A tyrosine sits on a loop at the heart of this site, offering a broad aromatic face among neighbours that include arginines and aspartates. The target is the low molecular weight protein arginine phosphatase from Bacillales, and the binder is a 92-residue minibinder.

Target sequence: MKRVLFVCTGNTCRSPMAEAILTHMAKQKQFPLQVRSAGIYAVPGDNISPQAKEVLSTEGIQTDHCAQRLSEELLEWADVILTMTKQHKNAVLLESPTLNKKVYTLTEYITDDAFDIMDPYGSSVEVYRRCAEEIYQHLETLMEKWSKE

Starting binder: QNRFAGFSREELLRLLREAFERMEPSRRERLMRRVFSREFFEEIRREAVEAGASLKEIVMERLAKQDDEVLRYPAHRLLNEMVEEGVIPRSQ

Co-folded model of the target and the binder:
Amino acid sequence: MKRVLFVCTGNTCRSPMAEAILTHMAKQKQFPLQVRSAGIYAVPGDNISPQAKEVLSTEGIQTDHCAQRLSEELLEWADVILTMTKQHKNAVLLESPTLNKKVYTLTEYITDDAFDIMDPYGSSVEVYRRCAEEIYQHLETLMEKWSKE
Amino acid sequence: QNRFAGFSREELLRLLREAFERMEPSRRERLMRRVFSREFFEEIRREAVEAGASLKEIVMERLAKQDDEVLRYPAHRLLNEMVEEGVIPRSQ
């Protein structure tokens, strides 16, 4: 069973959406995954943003996510660490340079091109929806990749 | 609310440094304990002891090494708390 860790800064927007969406997909496909998310500067217990929660809810995905800070325990737990942006990847490797073999941006892991997932923070629920749609498409590709392994 | 959304990396770092300089060290520490996780705060404390530096110096050094994407969230958290405490005037 593969253990996947998504990483962003606050663990209230992008990475909780990625966690929730992939968990939902894996359950639908009966694919054995453990999915978690964390933030480099997260404050434990912060709620997922209302906009992210709304977007997930309209897709039938419920979450009680509370932010958690990226920790050594989470880094060791993960088989693969997927960051939302290159800057997040750089920050993880700045603190833990020996992890270079399991830390990737999500897009670089699934394609030859590394594109950052846009930060919806401070924007309307519609911007969050577009962000979630982008994440969803990438996670479909990720699931296809892993189904062939 | 995100009072600092339009600020550049350089502006955020400048405001943080200036605001920290106006605060007594014990006040800085209490603010940092409210904004950062306990684990992160203890990391910067250990680093400060090892380096013979202040907590402020270590925090500013860590933030200054980060790209905009990673810097923005903790910088905004610190600056907003400083506004709530009256260290930084409310901007219009």

That tyrosine is the target's Tyr41, and at the start the binder's third, fourth and fifth helices all reach it. Every structure and binding outcome here is a prediction, with no measured affinity behind it. Each trial makes swaps in the binder and is compared with the incumbent, the best design so far.

Problem: What do S37E, F40I and P74H do to the starting design?

Solution: Together they are predicted to weaken binding. Originally the binder's loop residue Ser37 lies against the target's Pro44 and Arg69, while its Phe40 (third helix) and Pro74 (fifth helix) meet the target's Tyr41. The variant cannot be placed reliably, so no swap can be singled out.

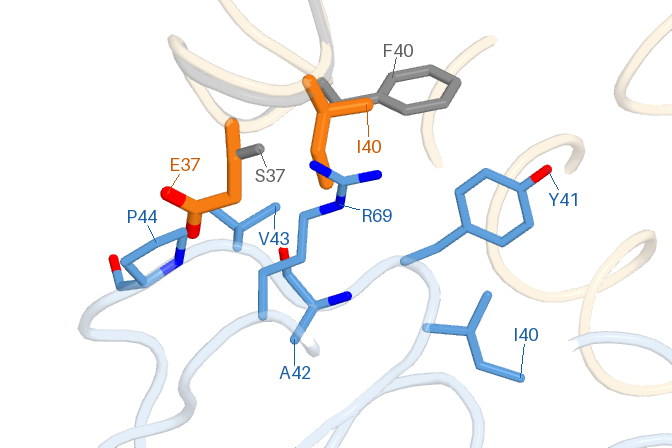
S37E and F40I overlaid on the earlier pose near target Tyr41, Pro44 and Arg69, with old side chains gray, new ones orange and target residues blue. Dashes in these pictures mark polar contacts in a single prediction; only those that persist from model to model count as bonds in the text.

Problem: How do A5N, S37E and P74H fare?

Solution: This set is predicted to strengthen binding, and it becomes the incumbent. The binder's Glu37 rests against the target's Ala42 and Val43 and forms a salt bridge with its Arg69, which serine cannot do. The binder's His74 keeps proline's contact with target Tyr41, and its Asn5 grazes target Gly122 and Ser123. A backbone hydrogen bond also appears between binder Asn2 and target Gly122. The charge pair plausibly helps, though no swap is isolated.

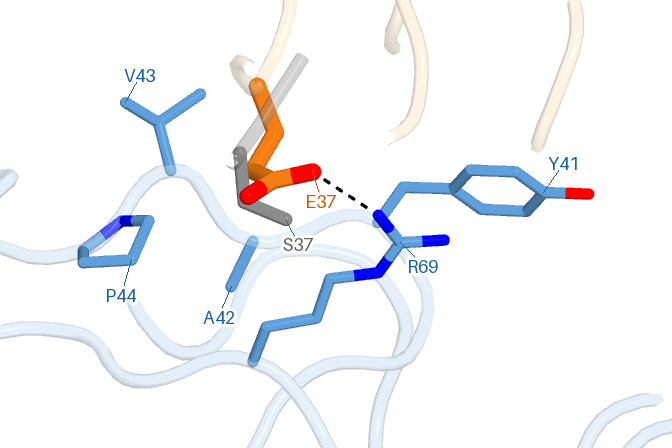
S37E beside target Ala42, Val43 and Arg69.

Problem: What follows from E43Q, R72E and R77D?

Solution: Predicted binding weakens greatly, and no dependable pose emerges. In the incumbent's fifth helix, Arg77 forms a salt bridge with the target's Asp46 and Arg72 skims its Asp119. Reversing both charges would set acid against acid, a likely penalty. The binder's Glu43 has no lasting contact to lose.

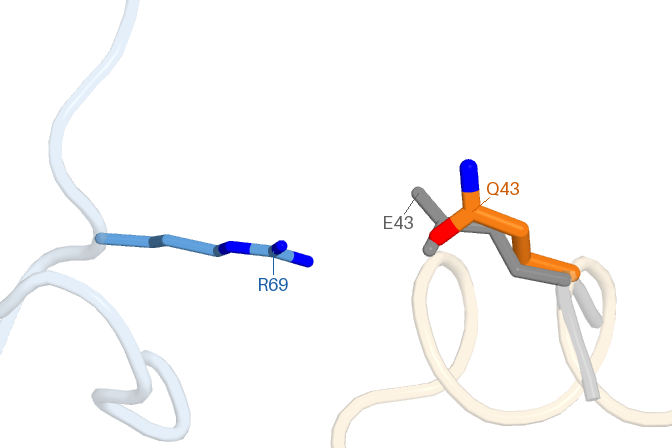
E43Q overlaid on the earlier pose, with target Arg69.

Problem: Where do N5A, S54L and H76Y lead?

Solution: They are predicted to strengthen binding, and all are carried forward. In the binder's fifth helix, His76 meets the target's Tyr121, whereas the larger Tyr76 covers Gly122 as well. The binder's Tyr73 now reaches target Tyr121 too. Broader aromatic contact may explain the gain, since the binder's restored Ala5 only brushes target Gly122 and its loop position 54 makes no regular contact before or after.

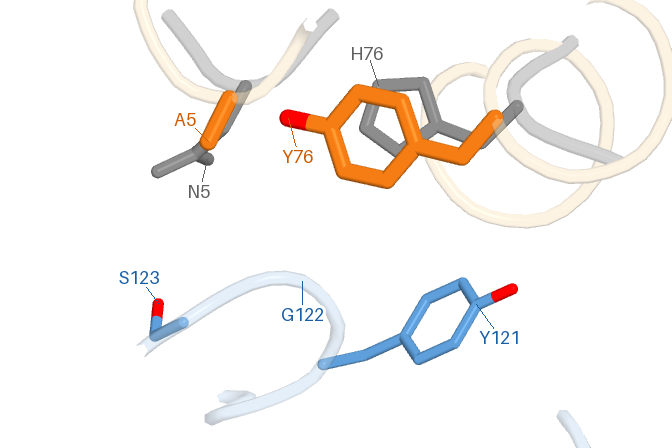
H76Y and N5A by target Tyr121, Gly122 and Ser123.

Problem: What is the effect of E39D?

Solution: Predicted binding is about the same, and the incumbent stays. In the binder's third helix, glutamate and the shorter aspartate each form a salt bridge with the target's Arg69. That long, flexible partner can presumably adjust to either reach.

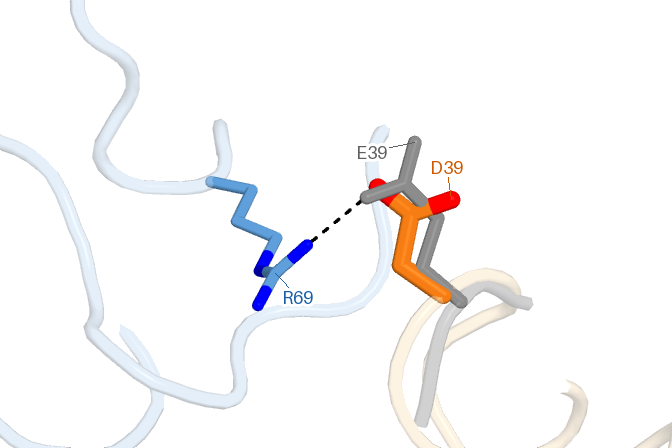
E39D with target Arg69.

Problem: What does F36A do?

Solution: It is predicted to weaken binding. The binder's loop residue Phe36 only just reaches the target's Val43, and alanine loses that touch. A new salt bridge between binder Arg72 and target Asp119 does not make up the difference. The ring may support the loop carrying the binder's Glu37, but the contacts do not establish this.

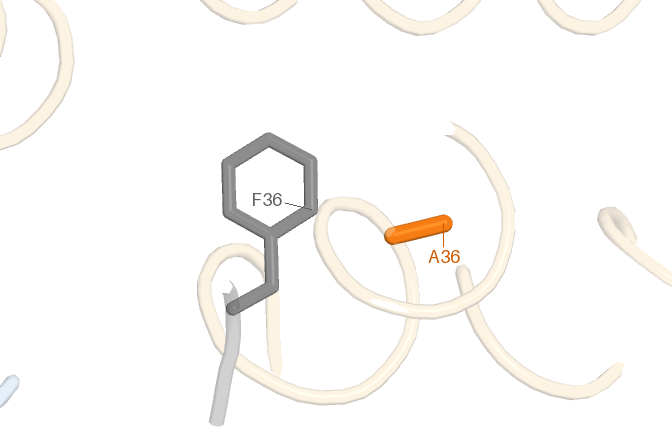
F36A with the old binder overlaid on the new pose, and no target residue near enough to draw.

Problem: How does the design respond to A5L, F40L and Q66E?

Solution: A large weakening of binding is predicted, with the pose left uncertain. In the incumbent, Phe40 lies against the target's Tyr41, loop residue Gln66 grazes the same ring, and Ala5 grazes target Gly122. Both leucines remain hydrophobic, while glutamate brings a charge to the edge of an aromatic patch. Any of these could contribute.

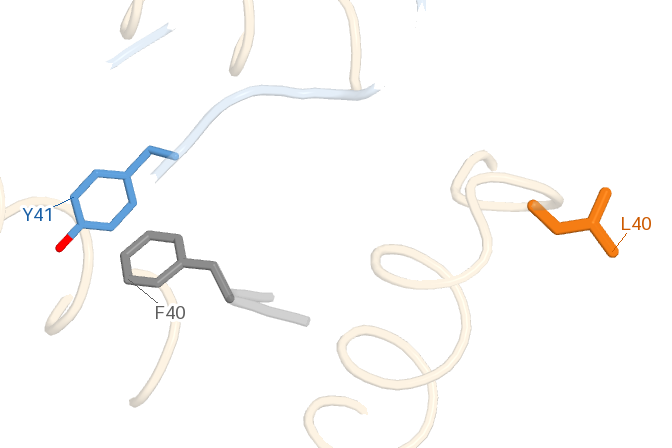
F40L overlaid on the earlier pose, with target Tyr41.

Problem: What happens with Y76H?

Solution: This swap alone is predicted to weaken binding severely. The binder's Tyr76 spans the target's Tyr121 and Gly122, and the histidine variant has no trustworthy placement. A smaller, more polar ring probably covers that loop less well. Yet earlier designs hold a pose with His76, so the size of the loss may depend on the surrounding sequence.

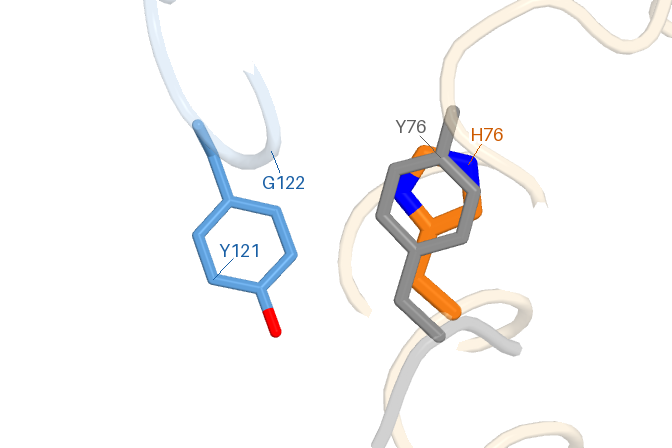
Y76H beside target Tyr121 and Gly122.

Problem: What comes of E37Q, Q66R and E69S?

Solution: The combination is predicted to weaken binding greatly, and its pose is unresolved. The incumbent's Glu69, in the fifth helix, forms a salt bridge with the target's Arg14 and hydrogen bonds to its Thr9 and His88. Serine lacks the charge and length for that role. The binder's Gln37 likewise cannot keep the salt bridge to target Arg69, and its Arg66 adds bulk and charge near target Tyr41. The costs cannot be separated.

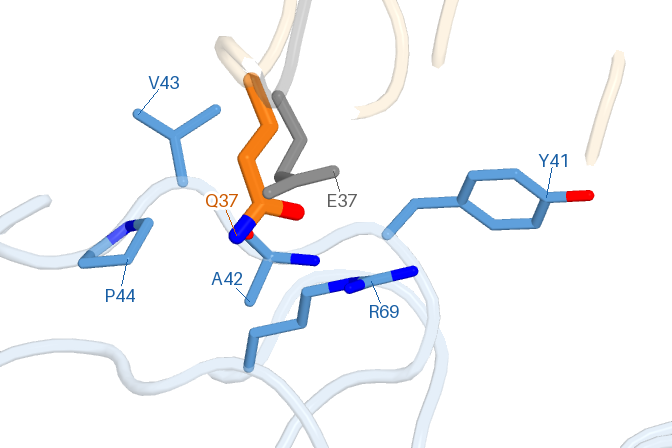
E37Q overlaid on the earlier pose, near target Ala42, Val43 and Arg69.

Problem: And F40M, Q66E and E69Q?

Solution: Binding is predicted to be far weaker, without a credible pose. Glutamine at binder position 69 keeps glutamate's length and can form hydrogen bonds, but cannot pair charges with the target's Arg14. That suggests charge matters, although the other swaps also disturb the binder's contacts with target Tyr41.

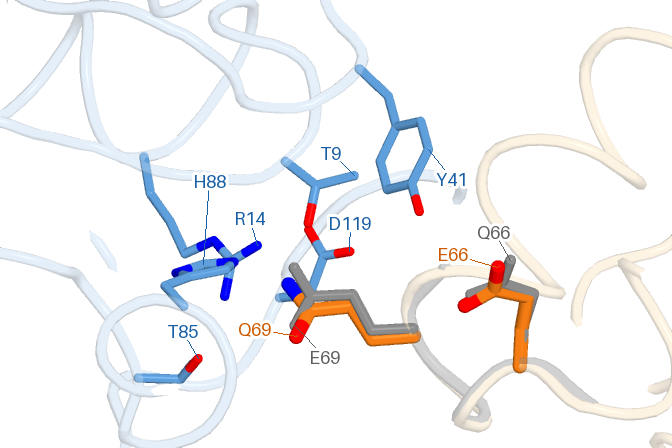
E69Q and Q66E overlaid on the earlier pose, with target Thr9, Arg14, Tyr41 and His88.

Problem: What does Q66A do by itself?

Solution: It is predicted to weaken binding sharply, leaving no reliable pose. The binder's Gln66 makes only faint contact with the target's Tyr41, too little to explain this. It may help shape the loop leading into the fifth helix. The result also makes the earlier swaps at this position suspects in their own trials.

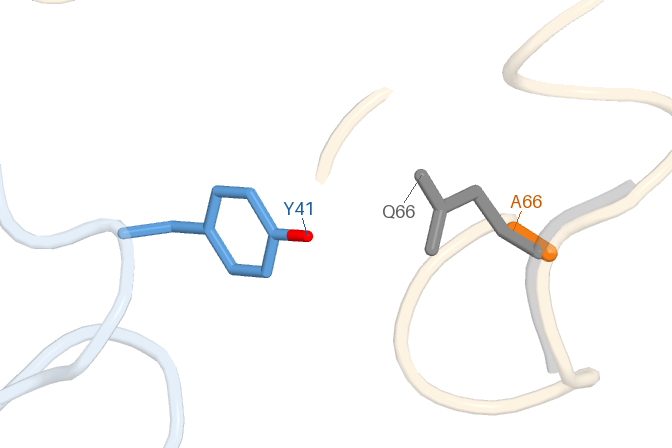
Q66A overlaid on the earlier pose, with target Tyr41.

Problem: How do V35A, E37G and R77F turn out?

Solution: Predicted binding is much weaker, and the placement is doubtful. The binder's Gly37 and Phe77 cannot retain the salt bridges to the target's Arg69 and Asp46, respectively. In its second helix, Ala35 shortens a side chain that skims target Val43. The lost charge pairs are the likelier cause, though neither is tested alone.

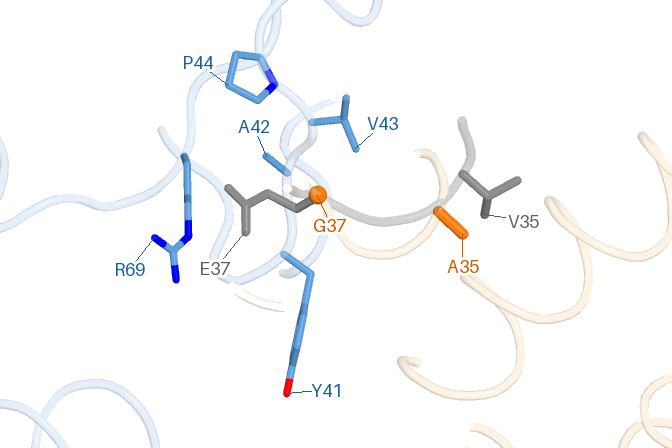
E37G and V35A overlaid on the earlier pose, near target Ala42, Val43 and Arg69.

Problem: What about F40I alone?

Solution: The swap is predicted to strengthen binding and gives a new incumbent. Where the binder's Phe40 meets only the target's Tyr41, its Ile40 also lies against target Arg69. Binder Glu69 settles against target Thr9, while binder Tyr73 leaves target Tyr121. The compact, branched side chain seems to fit better here. The same swap is part of the first trial's predicted loss, so its value apparently depends on context.

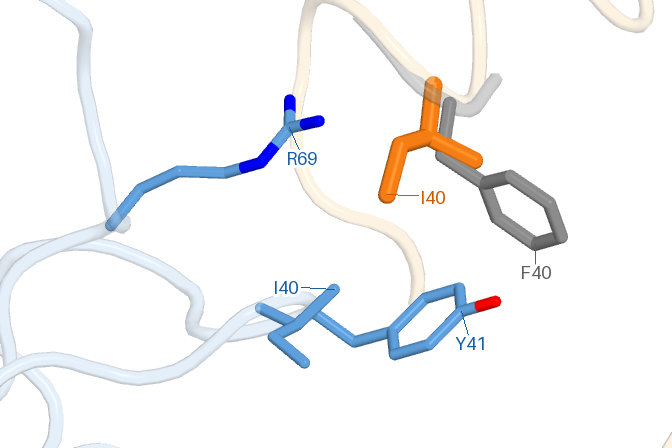
F40I with target Ile40, Tyr41 and Arg69.

Problem: What results from D67N?

Solution: Predicted binding is essentially unchanged, so the swap is not kept. The binder's loop residue Asp67 hardly reaches the target's Gln87, whereas asparagine sits against it and forms a hydrogen bond. Such a bond may simply replace one made with water.

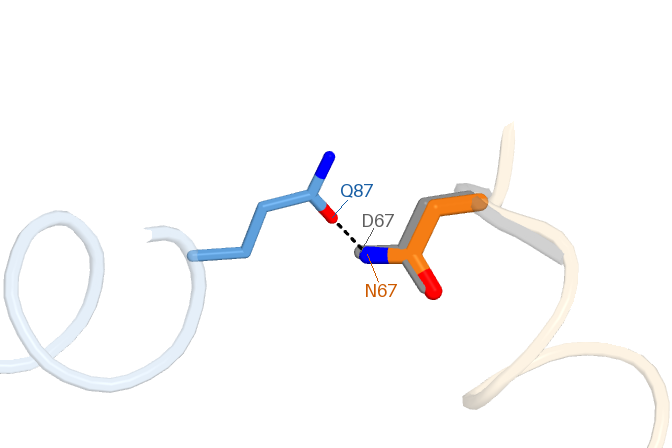
D67N beside target Gln87.

Problem: What do V70P, R72E and R77K bring?

Solution: They are predicted to weaken binding heavily, and no convincing pose is found. All lie in the binder's fifth helix. Proline could distort that helix where Val70 meets the target's Tyr41, and glutamate reverses a charge near target Tyr121. Lysine could in principle keep the salt bridge to target Asp46, so this trial does not show that arginine is required.

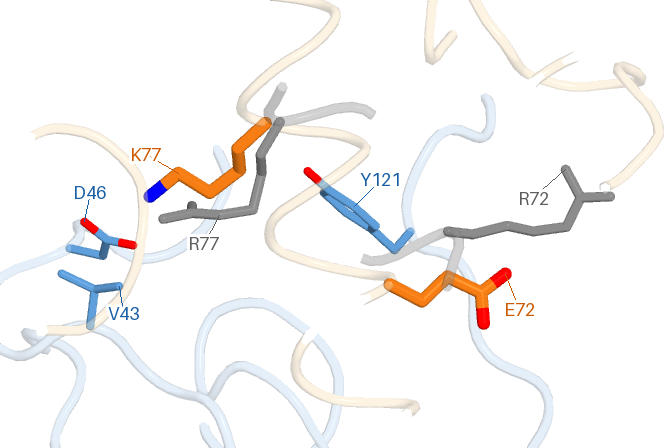
R77K and R72E overlaid on the earlier pose, with target Val43, Asp46 and Tyr121.

Problem: Where do A5Y, E39M and Y76F leave the design?

Solution: Predicted binding stays roughly level, and the incumbent remains. The binder's Tyr5 lies along the target's Gly122 and Ser123, hydrogen bonding to the latter, but its Met39 gives up the salt bridge to target Arg69. These effects may cancel. The binder's Phe76 still covers target Tyr121 and Gly122, suggesting that the ring matters more than the hydroxyl.

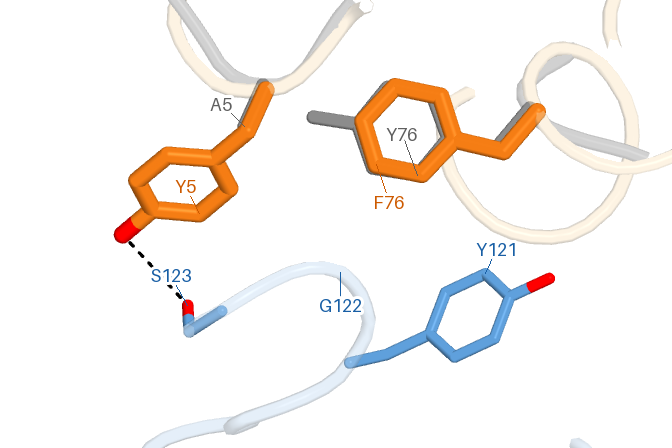
Y76F and A5Y by target Tyr121, Gly122 and Ser123.

Problem: What is the outcome of E69T?

Solution: A steep loss of binding is predicted, with no settled pose. Short, neutral threonine is poorly suited to replace the binder's Glu69 in its links to the target's Arg14, Thr9 and His88. Together with the serine and glutamine variants, this points to a need for the carboxylate, despite the like charge of nearby target Asp119.

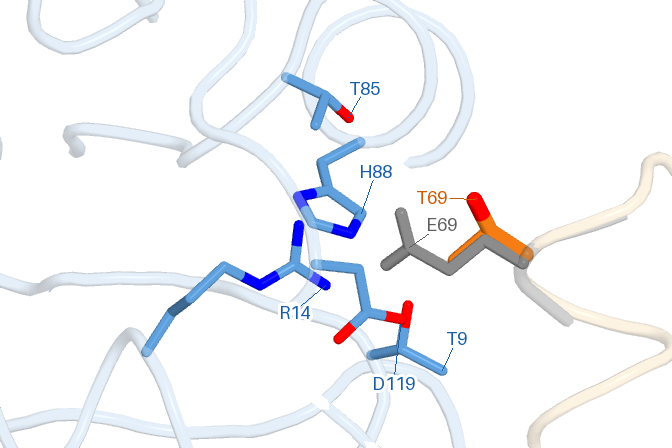
E69T overlaid on the earlier pose, among target Thr9, Arg14, His88 and Asp119.

Problem: How do F36T, Y73S and Y76R compare with the incumbent?

Solution: They are predicted to weaken binding greatly, and the pose cannot be trusted. Each removes a binder ring: Phe36 near the target's Val43, Tyr73 against its Thr9, Gly10 and Tyr41, and Tyr76 over its Tyr121 and Gly122. Lost aromatic surface is a reasonable explanation, but the share of each swap is unknown.

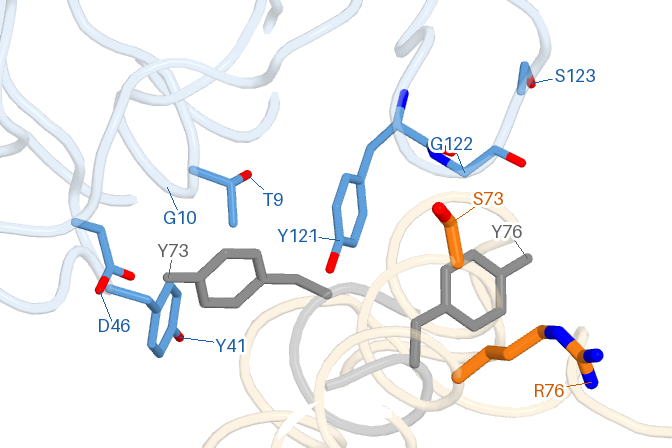
Y73S and Y76R overlaid on the earlier pose, with target Thr9, Gly10, Tyr41 and Tyr121.

The best design overall comes from the trial of F40I alone and carries S37E, F40I, S54L, P74H and H76Y. It is predicted to bind far more strongly than the start, with a confidently modelled interface.

Final binder: QNRFAGFSREELLRLLREAFERMEPSRRERLMRRVFEREIFEEIRREAVEAGALLKEIVMERLAKQDDEVLRYHAYRLLNEMVEEGVIPRSQ

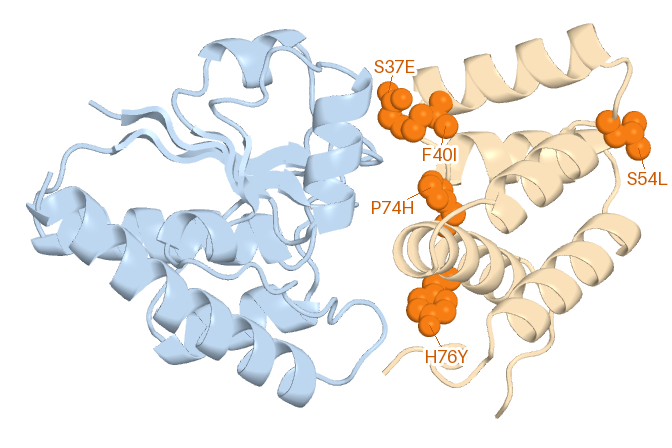
The whole final complex, with the target pale blue, the binder pale orange and side chains that differ from the start as orange spheres.

For this target, the predictions favor surrounding its Tyr41 with hydrophobic and ring-bearing side chains, here the binder's Ile40, Val70, Tyr73 and His74. They also favor a tyrosine or phenylalanine at binder position 76, over the target's Tyr121 and Gly122.

Around this core, the predictions favor matched charges. The binder's Glu69 faces the target's Arg14, its Glu37 faces target Arg69, and its Arg77 faces target Asp46. Of these, only Glu69 is tested alone. Binder position 39 accepts either acid, and methionine too alongside other swaps.

The predictions count against neutralizing the binder's Glu69 or trimming its Phe36 and Gln66, however light those latter contacts look. Combinations that put acids near the target's aspartates, place proline within the fifth helix or strip away aromatic rings also fare poorly, and an extra hydrogen bond at the rim need not improve predicted binding.